# Editing an antibody Fv against an ASCH domain-containing protein

The target is an ASCH domain-containing protein from a marine sediment metagenome.

Target sequence: MKALSLTQPMAWAIFNGKDIENRTWSTSFRGRIYIHASKGFNGDHYCEIVDVLGIVPPKRENTIHGALIGEVDIIDCVANHGSLWFTGPWGFVLANPMAFTTPIPCRGMLKFFTPKPIDTTDY

Starting heavy and light chains, each numbered sequentially: VH: EVQLVESGGGLVQPGGSLRLSCATSGFTSDLYLVSWVRQPPGKALEWLGFILIYKNVDTTEYSASVKGRFSISRDNSQSILYLQMNTLRAEDSATYYCARYNSLEYGTSYWGQGTSVTVSS VL: DIVMTQSPSSLAVSAGEKVTMSCKSSQSLFYYNYNRYYLAWYQQKPGQSPKLLIYWASIRASGVPDRFTGSGSGTDFTLTINGVQAEDLAVYYCKQSAYGDTFGGGTKLELK

Predicted complex (target, then binder):
């Protein structure tokens, strides 16, 4: 199963209402993916998340980094969408997010990637 | 008109403490993301940390270089922000700026004029 | 920790010339959203506070003249001034915001 990396706190947002992931590239892939929280952190994302959700994300120290943190379906890839999360040019439409109880440590890569072998007991 | 005005800079001995103020005006949002940035004389800018204020919630983050020594806070009116600097060292001598994020430009567009801090015996 | 390296440290040009300066990061500035290399450029004129010029590597901030152009991707970013003017005398800083916030060392632009 492939994974997609995001920086925090946007990786947290996937499991708290973010239904579009924007990328500069399109995909024909549809199906289940892991969400990888990279080691990156962008404080400006707090403003973007609060503007859309009205909820302040967790402090940096309380977010997960360098790990697979859950799963989500990619159900579409669109060039336009009405979601407040859509900025384009390509939006991956997300559904059925499921956060892991126990994150799975993993190195991130660009685009879709196959994570190194993981312990499936963390599902 | 959006304005930020720093104050409280001055001369302080090593190991001492100083509190800087950042007076804010001209903002109509109840969402604030304000950073503190310093610049030693003739040297580059250095980001120190931020405070995010949304309604009654304050979230702070700090650079590794000042974490544990500096803290960012605000008054109850959200019109004045503070940088508390403890255990000061000579390398903390700089001009200190407060600067506010502008979500329309996805960047730090509003800057104060700076206040000077000198740490010396 | 991420290191931001700017080059050259200084340069001198005549008014009307094209100027190019480099900013390199020690790690890729991943973009997980549309066109978002979390890289900004700031201008600081003598005795003044910094001013935001470019955000997301290539988008000009409000009121910034067309002669300023940002470009680049991954780890390598460039600020170009097409037709330098006298008021462009400043130090230019890049800043990344993908891994906390880190400024580069600056490039000082002088006019001959």
């Amino acid at each position: 199963m492939k994974a997609l990396s995001l920086t925090q706190p946007m990786a947290w947002a996937i499991f708290n209402g973010k239904d579009i992931e924007n990328r500069t590239w399109s995909t024909s892939f549809r199906g289940r993916i892991y969400i990888h929280a990279s080691k990156g952190f962008n404080g400006d994302h707090y403003c973007e998340i609060v503007d859309v959700l009205g909820i302040v994300p967790p402090k940096r120290e309380n977010t997960i980094h360098g790990a697979l943190i859950g799963e989500v379906d990619i159900i579409d890839c669109v060039a336009n969408h009405g979601s407040l999360w859509f900025t384009g040019p390509w939006g991956f439409v997300l559904a059925n997010p499921m956060a892991f109880t126990t994150p799975i440590p993993c190195r991130g890569m660009l685009k879709f990637f196959t994570p190194k072998p993981i312990d499936t007991t963390d599902y | 008109e959006v304005q930020l005005v720093e104050s409280g800079g001055g001369l302080v001995q090593p190991g001492g403490s100083l509190r800087l103020s950042c007076a804010t005006s001209g903002f109509t949002s109840d969402l604030y993301l304000v950073s503190w940035v310093r610049q030693p004389p003739g040297k580059a800018l250095e980001w120190l940390g931020f405070i995010l204020i949304y309604k009654n919630v304050d979230t702070t983050e700090y650079s590794a270089s000042v974490k544990g020594r500096f803290s960012i806070s605000r008054d109850n009116s959200q019109s004045i922000l503070y940088l508390q600097m403890n255990t000061l060292r000579a390398e903390d001598s700089a001009t200190y700026y407060c600067a506010r994020y502008n979500s329309l430009e996805y960047g730090t567009s509003y800057w104060g004029q700076g206040t000077s801090v000198t740490v010396s015996s | 920790d991420i290191v931001m390296t700017q080059s050259p440290s200084s340069l001198a040009v005549s008014a009307g010339e094209k100027v190019t300066m480099s900013c390199k990061s020690s790690q890729s500035l991943f973009y997980y959203n549309y066109n978002r290399y979390y890289l900004a450029w700031y201008q600081q004129k003598p005795g003044q506070s910094p001013k935001l010029l470019i955000y997301w590597a290539s988008i000009r901030a409000s009121g910034v003249p067309d002669r300023f152009t940002g470009s680049g991707s991954g780890t390598d970013f460039t600020l170009t001034i097409n037709g330098v003017q006298a008021e462009d005398l400043a130090v230019y800083y890049c800043k990344q915001s993908a891994y906390g916030d880190t400024f580069g060392g600056g490039t000082k632009l002088e006019l001959k």

Every structure and binding effect described here is computed, not measured.

## Lysine in place of heavy Ser103

Relative to the starting design, lysine in place of heavy Ser103 makes the predicted interaction stronger. The serine, in CDR-H3, only grazes target Asp51, whereas the longer, positively charged lysine forms a salt bridge with it, the likely source of the gain. Light Tyr31 also picks up contacts with target Thr7 and His45. This candidate becomes the running best.

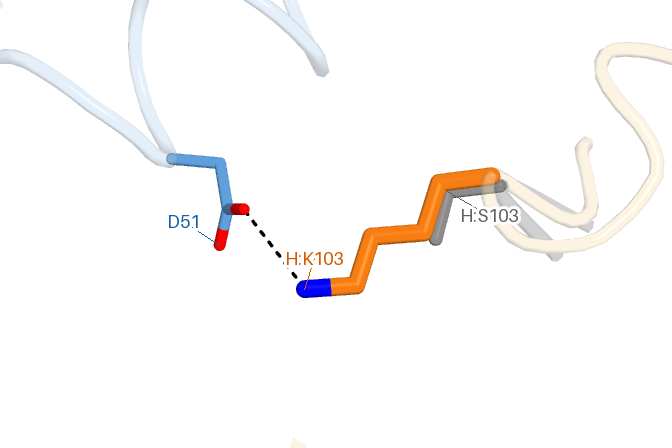
Lysine (orange) in place of heavy Ser103 (gray), with target Asp51 (blue). Only one of the repeated predictions is pictured each time, with dashes for its possible hydrogen bonds; the text follows the consensus of the predictions, so the two can differ.

## Glutamate in place of light Tyr38

The computed outcome of glutamate in place of light Tyr38 is a large improvement. The CDR-L1 tyrosine lies against target Asn42 and His45 and hydrogen-bonds to the histidine; glutamate trades these contacts for a hydrogen bond to Asn42. A slimmer acceptor may suit this polar spot better, though new contacts elsewhere could contribute, including light Tyr34 with target Met10 and heavy Lys103 with target Glu48. The edit is carried forward.

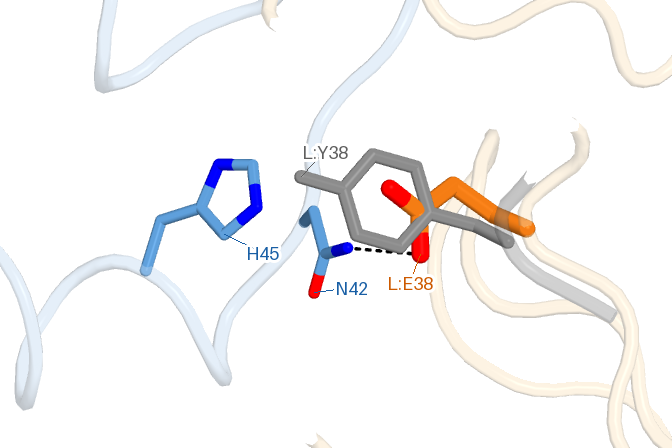
Glutamate in place of light Tyr38, with target Asn42 and His45.

## Serine in place of heavy Lys103

Serine in place of heavy Lys103 weakens predicted binding. Restoring the original residue removes the salt bridge to target Asp51 and the packing against Glu48. This supports the inference that these acidic helix residues favor a long, positive partner. Lysine stays.

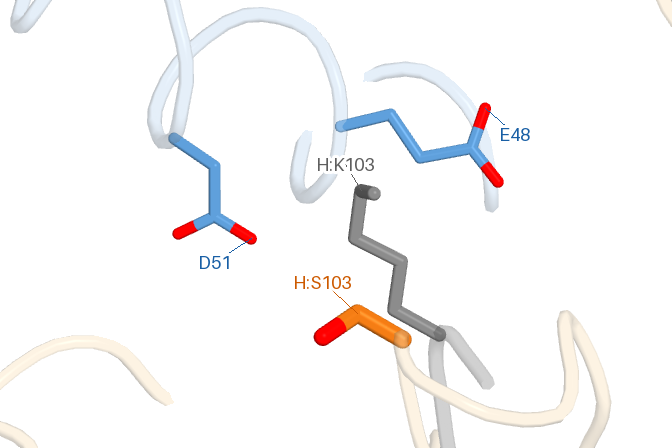
Serine in place of heavy Lys103, with target Glu48 and Asp51.

## Glycine in place of heavy Tyr101, lysine in place of light Arg36

With glycine in place of heavy Tyr101 and lysine in place of light Arg36, modelled engagement likely fades sharply. The CDR-H3 tyrosine rests on target Asp44 and Cys47 and hydrogen-bonds to Glu48; glycine makes no lasting contact, and nearby heavy residues also lose packing on this helix. Light Arg36 has only a glancing contact with target Gly88 to lose. The missing ring is the likelier cause, but neither edit is tested alone, and neither is kept.

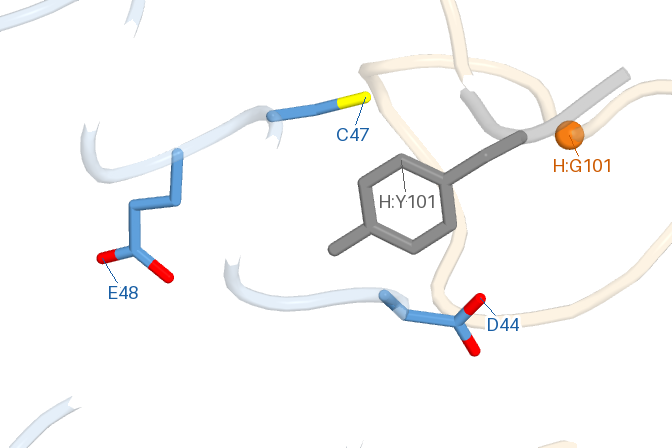
Glycine in place of heavy Tyr101, with target Asp44, Cys47 and Glu48.

## Lysine in place of light Tyr34, aspartate in place of light Tyr99

Relative to the running best, lysine in place of light Tyr34 with aspartate in place of light Tyr99 makes the predicted interaction much weaker. Tyr34, in CDR-L1, packs against target Met10, His45 and Thr87 and hydrogen-bonds to Glu48, while lysine just brushes Thr87. In CDR-L3, aspartate keeps the contact with target Gly40, loses Lys39 and gains a salt bridge to Arg60. Despite that new charge pair, the candidate is dropped, with each edit's share of the loss unresolved.

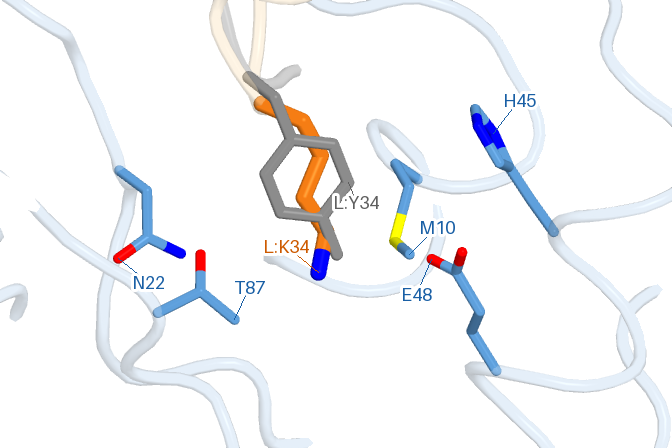
Lysine in place of light Tyr34, with target Met10, Asn22, His45, Glu48 and Thr87.

## Lysine in place of light Tyr34, leucine in place of light Glu38

The computed outcome of lysine in place of light Tyr34 with leucine in place of light Glu38 is a large loss. No reliable bound arrangement emerges, so the new contacts cannot be read. Lysine lacks the tyrosine's flat packing surface, and leucine cannot reproduce glutamate's hydrogen bond to target Asn42; either could matter. The running best stands.

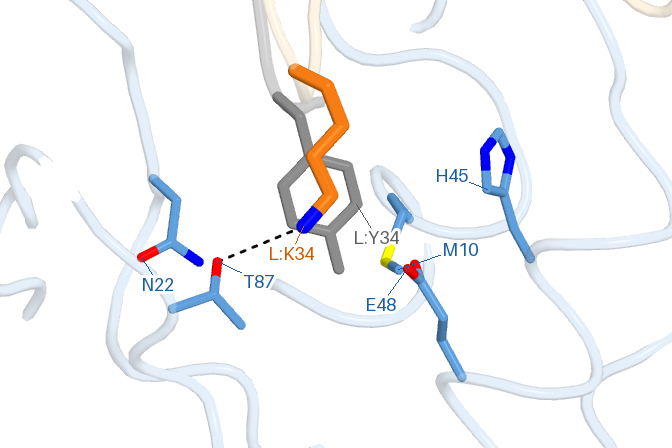
Lysine in place of light Tyr34, with target Met10, Asn22, His45, Glu48 and Thr87.

## Asparagine in place of light Tyr31

Asparagine in place of light Tyr31 weakens predicted binding. This CDR-L1 tyrosine packs against target Thr7 and His45 and hydrogen-bonds to the histidine. Asparagine only skims those residues and Asn42, suggesting that it is too short to do the same work. Tyrosine stays.

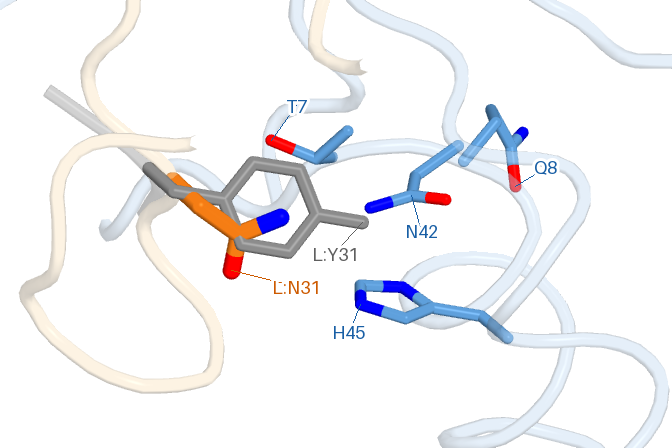
Asparagine in place of light Tyr31, with target Thr7, Gln8, Asn42 and His45.

## Leucine in place of heavy Tyr54

With leucine in place of heavy Tyr54, modelled engagement likely fades. The CDR-H2 ring spans target Val50, Gly54 and Val56, but leucine reaches only Val50. This nonpolar patch seems to need breadth as well as hydrophobicity. The edit is set aside.

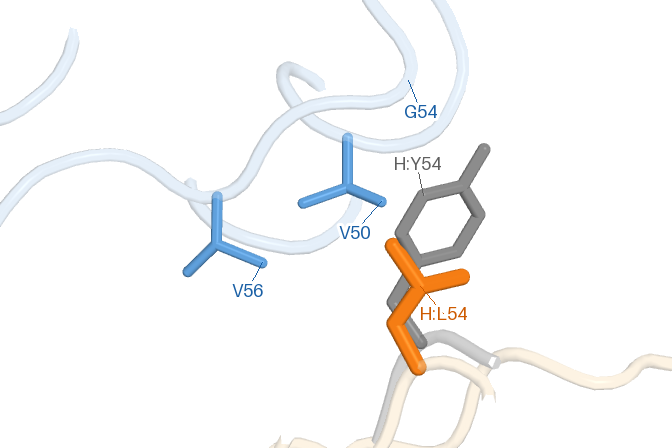
Leucine in place of heavy Tyr54, with target Val50, Gly54 and Val56.

## Arginine in place of light Tyr34

Relative to the running best, arginine in place of light Tyr34 makes the predicted interaction weaker. The tyrosine's packing and its hydrogen bond to target Glu48 give way to faint contacts with target Met10, Glu21, Asn22 and Thr24. Like lysine earlier, arginine forms no salt bridge with Glu48, so the site appears to prefer a ring to a flexible positive side chain. Tyr34 remains.

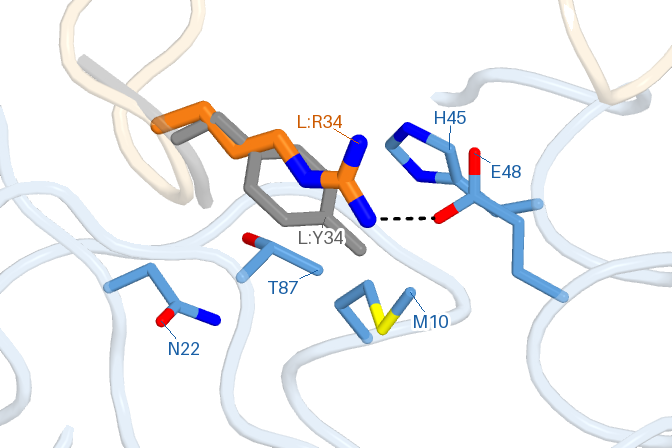
Arginine in place of light Tyr34, with target Met10, Asn22, His45, Glu48 and Thr87.

## Glycine in place of light Ala98

The computed outcome of glycine in place of light Ala98 is essentially no change. Both residues hydrogen-bond from the CDR-L3 backbone to that of target Phe41, which probably explains why the methyl group is dispensable. The running best keeps alanine.

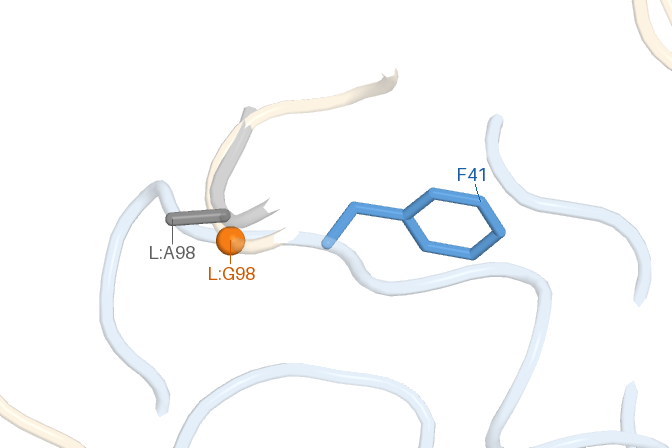
Glycine in place of light Ala98, with target Phe41.

## Phenylalanine in place of heavy Leu31, serine in place of light Gly100

Phenylalanine in place of heavy Leu31 with serine in place of light Gly100 greatly weakens predicted binding. In CDR-H1, phenylalanine meets the same target residues as leucine: Cys47, Val50 and Asp51. In CDR-L3, serine keeps the backbone hydrogen bond to target Phe41 and adds a bond to Arg60. These local contacts do not explain the drop, although others disappear, including light Tyr34 on target His45 and heavy Thr60 with target Lys59. Both edits are discarded.

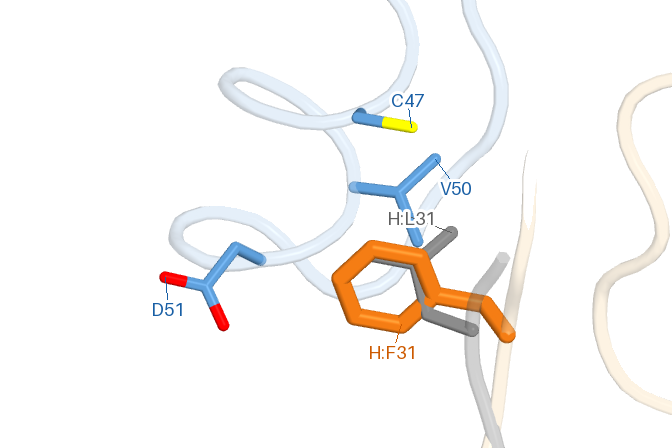
Phenylalanine in place of heavy Leu31, with target Cys47, Val50 and Asp51.

## Valine in place of light Tyr99

With valine in place of light Tyr99, modelled engagement likely remains steady. Packing on target Lys39 and Gly40 dwindles to slight contact with them, Phe41 and Arg60. Light Tyr32 now packs on Lys39 and Gly40, perhaps compensating. The running best is unchanged.

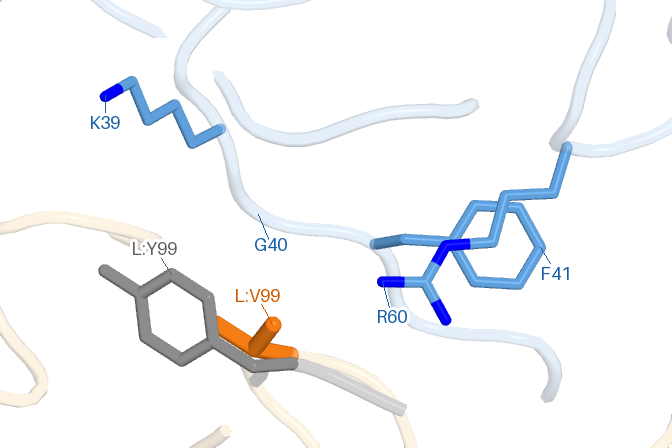
Valine in place of light Tyr99, with target Lys39, Gly40, Phe41 and Arg60.

## Histidine in place of light Tyr31, phenylalanine in place of light Tyr99

Relative to the running best, histidine in place of light Tyr31 with phenylalanine in place of light Tyr99 makes the predicted interaction weaker. Histidine preserves the packing and hydrogen bond with target His45 but loses Thr7, while phenylalanine still covers target Lys39 and Gly40. Shorter reach at light position 31 would fit the asparagine result, though this pair cannot establish it. Neither edit is retained.

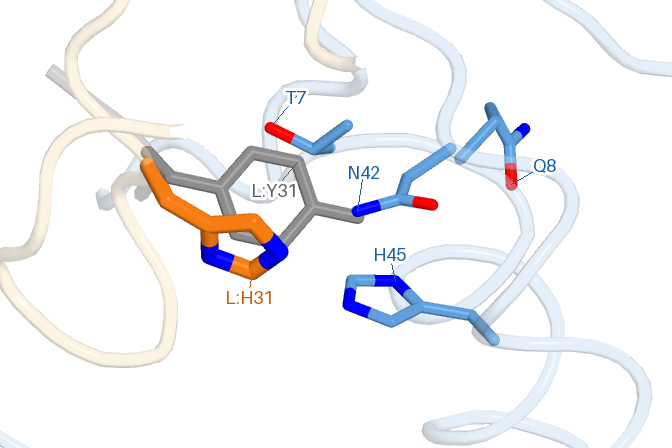
Histidine in place of light Tyr31, with target Thr7, Gln8, Asn42 and His45.

## Phenylalanine in place of heavy Leu52, serine in place of light Tyr32

The computed outcome of phenylalanine in place of heavy Leu52 with serine in place of light Tyr32 is an improvement. In CDR-H2, phenylalanine keeps leucine's contacts with target Tyr46 and Val56 and extends to Cys47 and Val50. Serine gives up packing on target Ser5, Leu6, Ser38 and Leu110 and a backbone hydrogen bond to Arg23, merely grazing Thr7.

CDR-L1 also sits differently: light Tyr31 now lies on target Gly108, Met109 and Leu110, and light Asn33 hydrogen-bonds to Thr7. Fuller nonpolar packing, the rearranged loop or both may account for the gain. Both edits are carried forward.

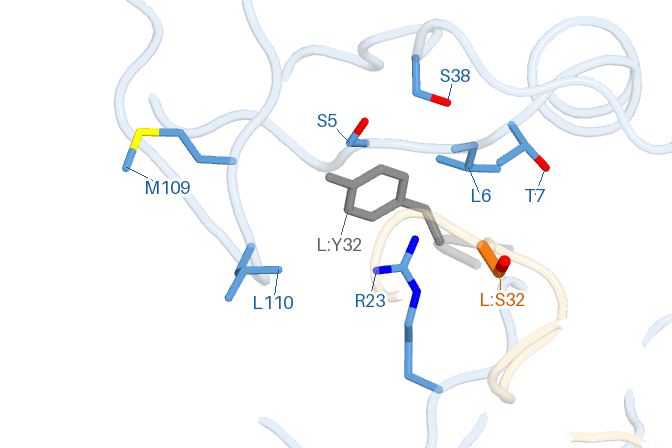
Serine in place of light Tyr32, with target Ser5, Leu6, Thr7, Arg23, Ser38, Met109 and Leu110.

## The overall best design

The last candidate is the overall best, with heavy Phe52 and Lys103 and light Ser32 and Glu38. Its interface is modelled with confidence, and its predicted binding is far stronger than that of the start.

Final sequences: VH: EVQLVESGGGLVQPGGSLRLSCATSGFTSDLYLVSWVRQPPGKALEWLGFIFIYKNVDTTEYSASVKGRFSISRDNSQSILYLQMNTLRAEDSATYYCARYNKLEYGTSYWGQGTSVTVSS VL: DIVMTQSPSSLAVSAGEKVTMSCKSSQSLFYSNYNRYELAWYQQKPGQSPKLLIYWASIRASGVPDRFTGSGSGTDFTLTINGVQAEDLAVYYCKQSAYGDTFGGGTKLELK

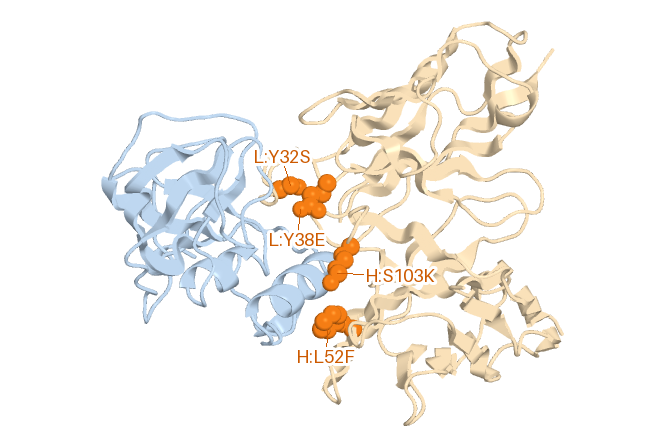
The whole final complex, with the target in pale blue, the binder in pale orange and side chains that differ from the start as orange spheres.

## What the predictions favor

The interface centers on the target stretch from Phe41 to Val56. Its nonpolar face of Tyr46, Cys47, Val50 and Val56 favors broad rings: tyrosine at heavy 54 and 101 and, less certainly, phenylalanine at heavy 52. Target Asp51 favors a long, positive side chain at heavy 103, and Asn42 a carboxylate at light 38. Tyrosine is preferred at light 34, against target Met10, His45 and Glu48, and at light 31, though its partners shift with the loop.

CDR-L3 holds target Phe41 through backbone hydrogen bonds, tolerating glycine at light 98 or valine at light 99. The predictions argue against shrinking heavy Tyr54, heavy Lys103 or light Tyr31, and against a positive side chain at light 34. They also caution against trading a well-packed ring for charge alone, since a new salt bridge need not offset contacts lost elsewhere.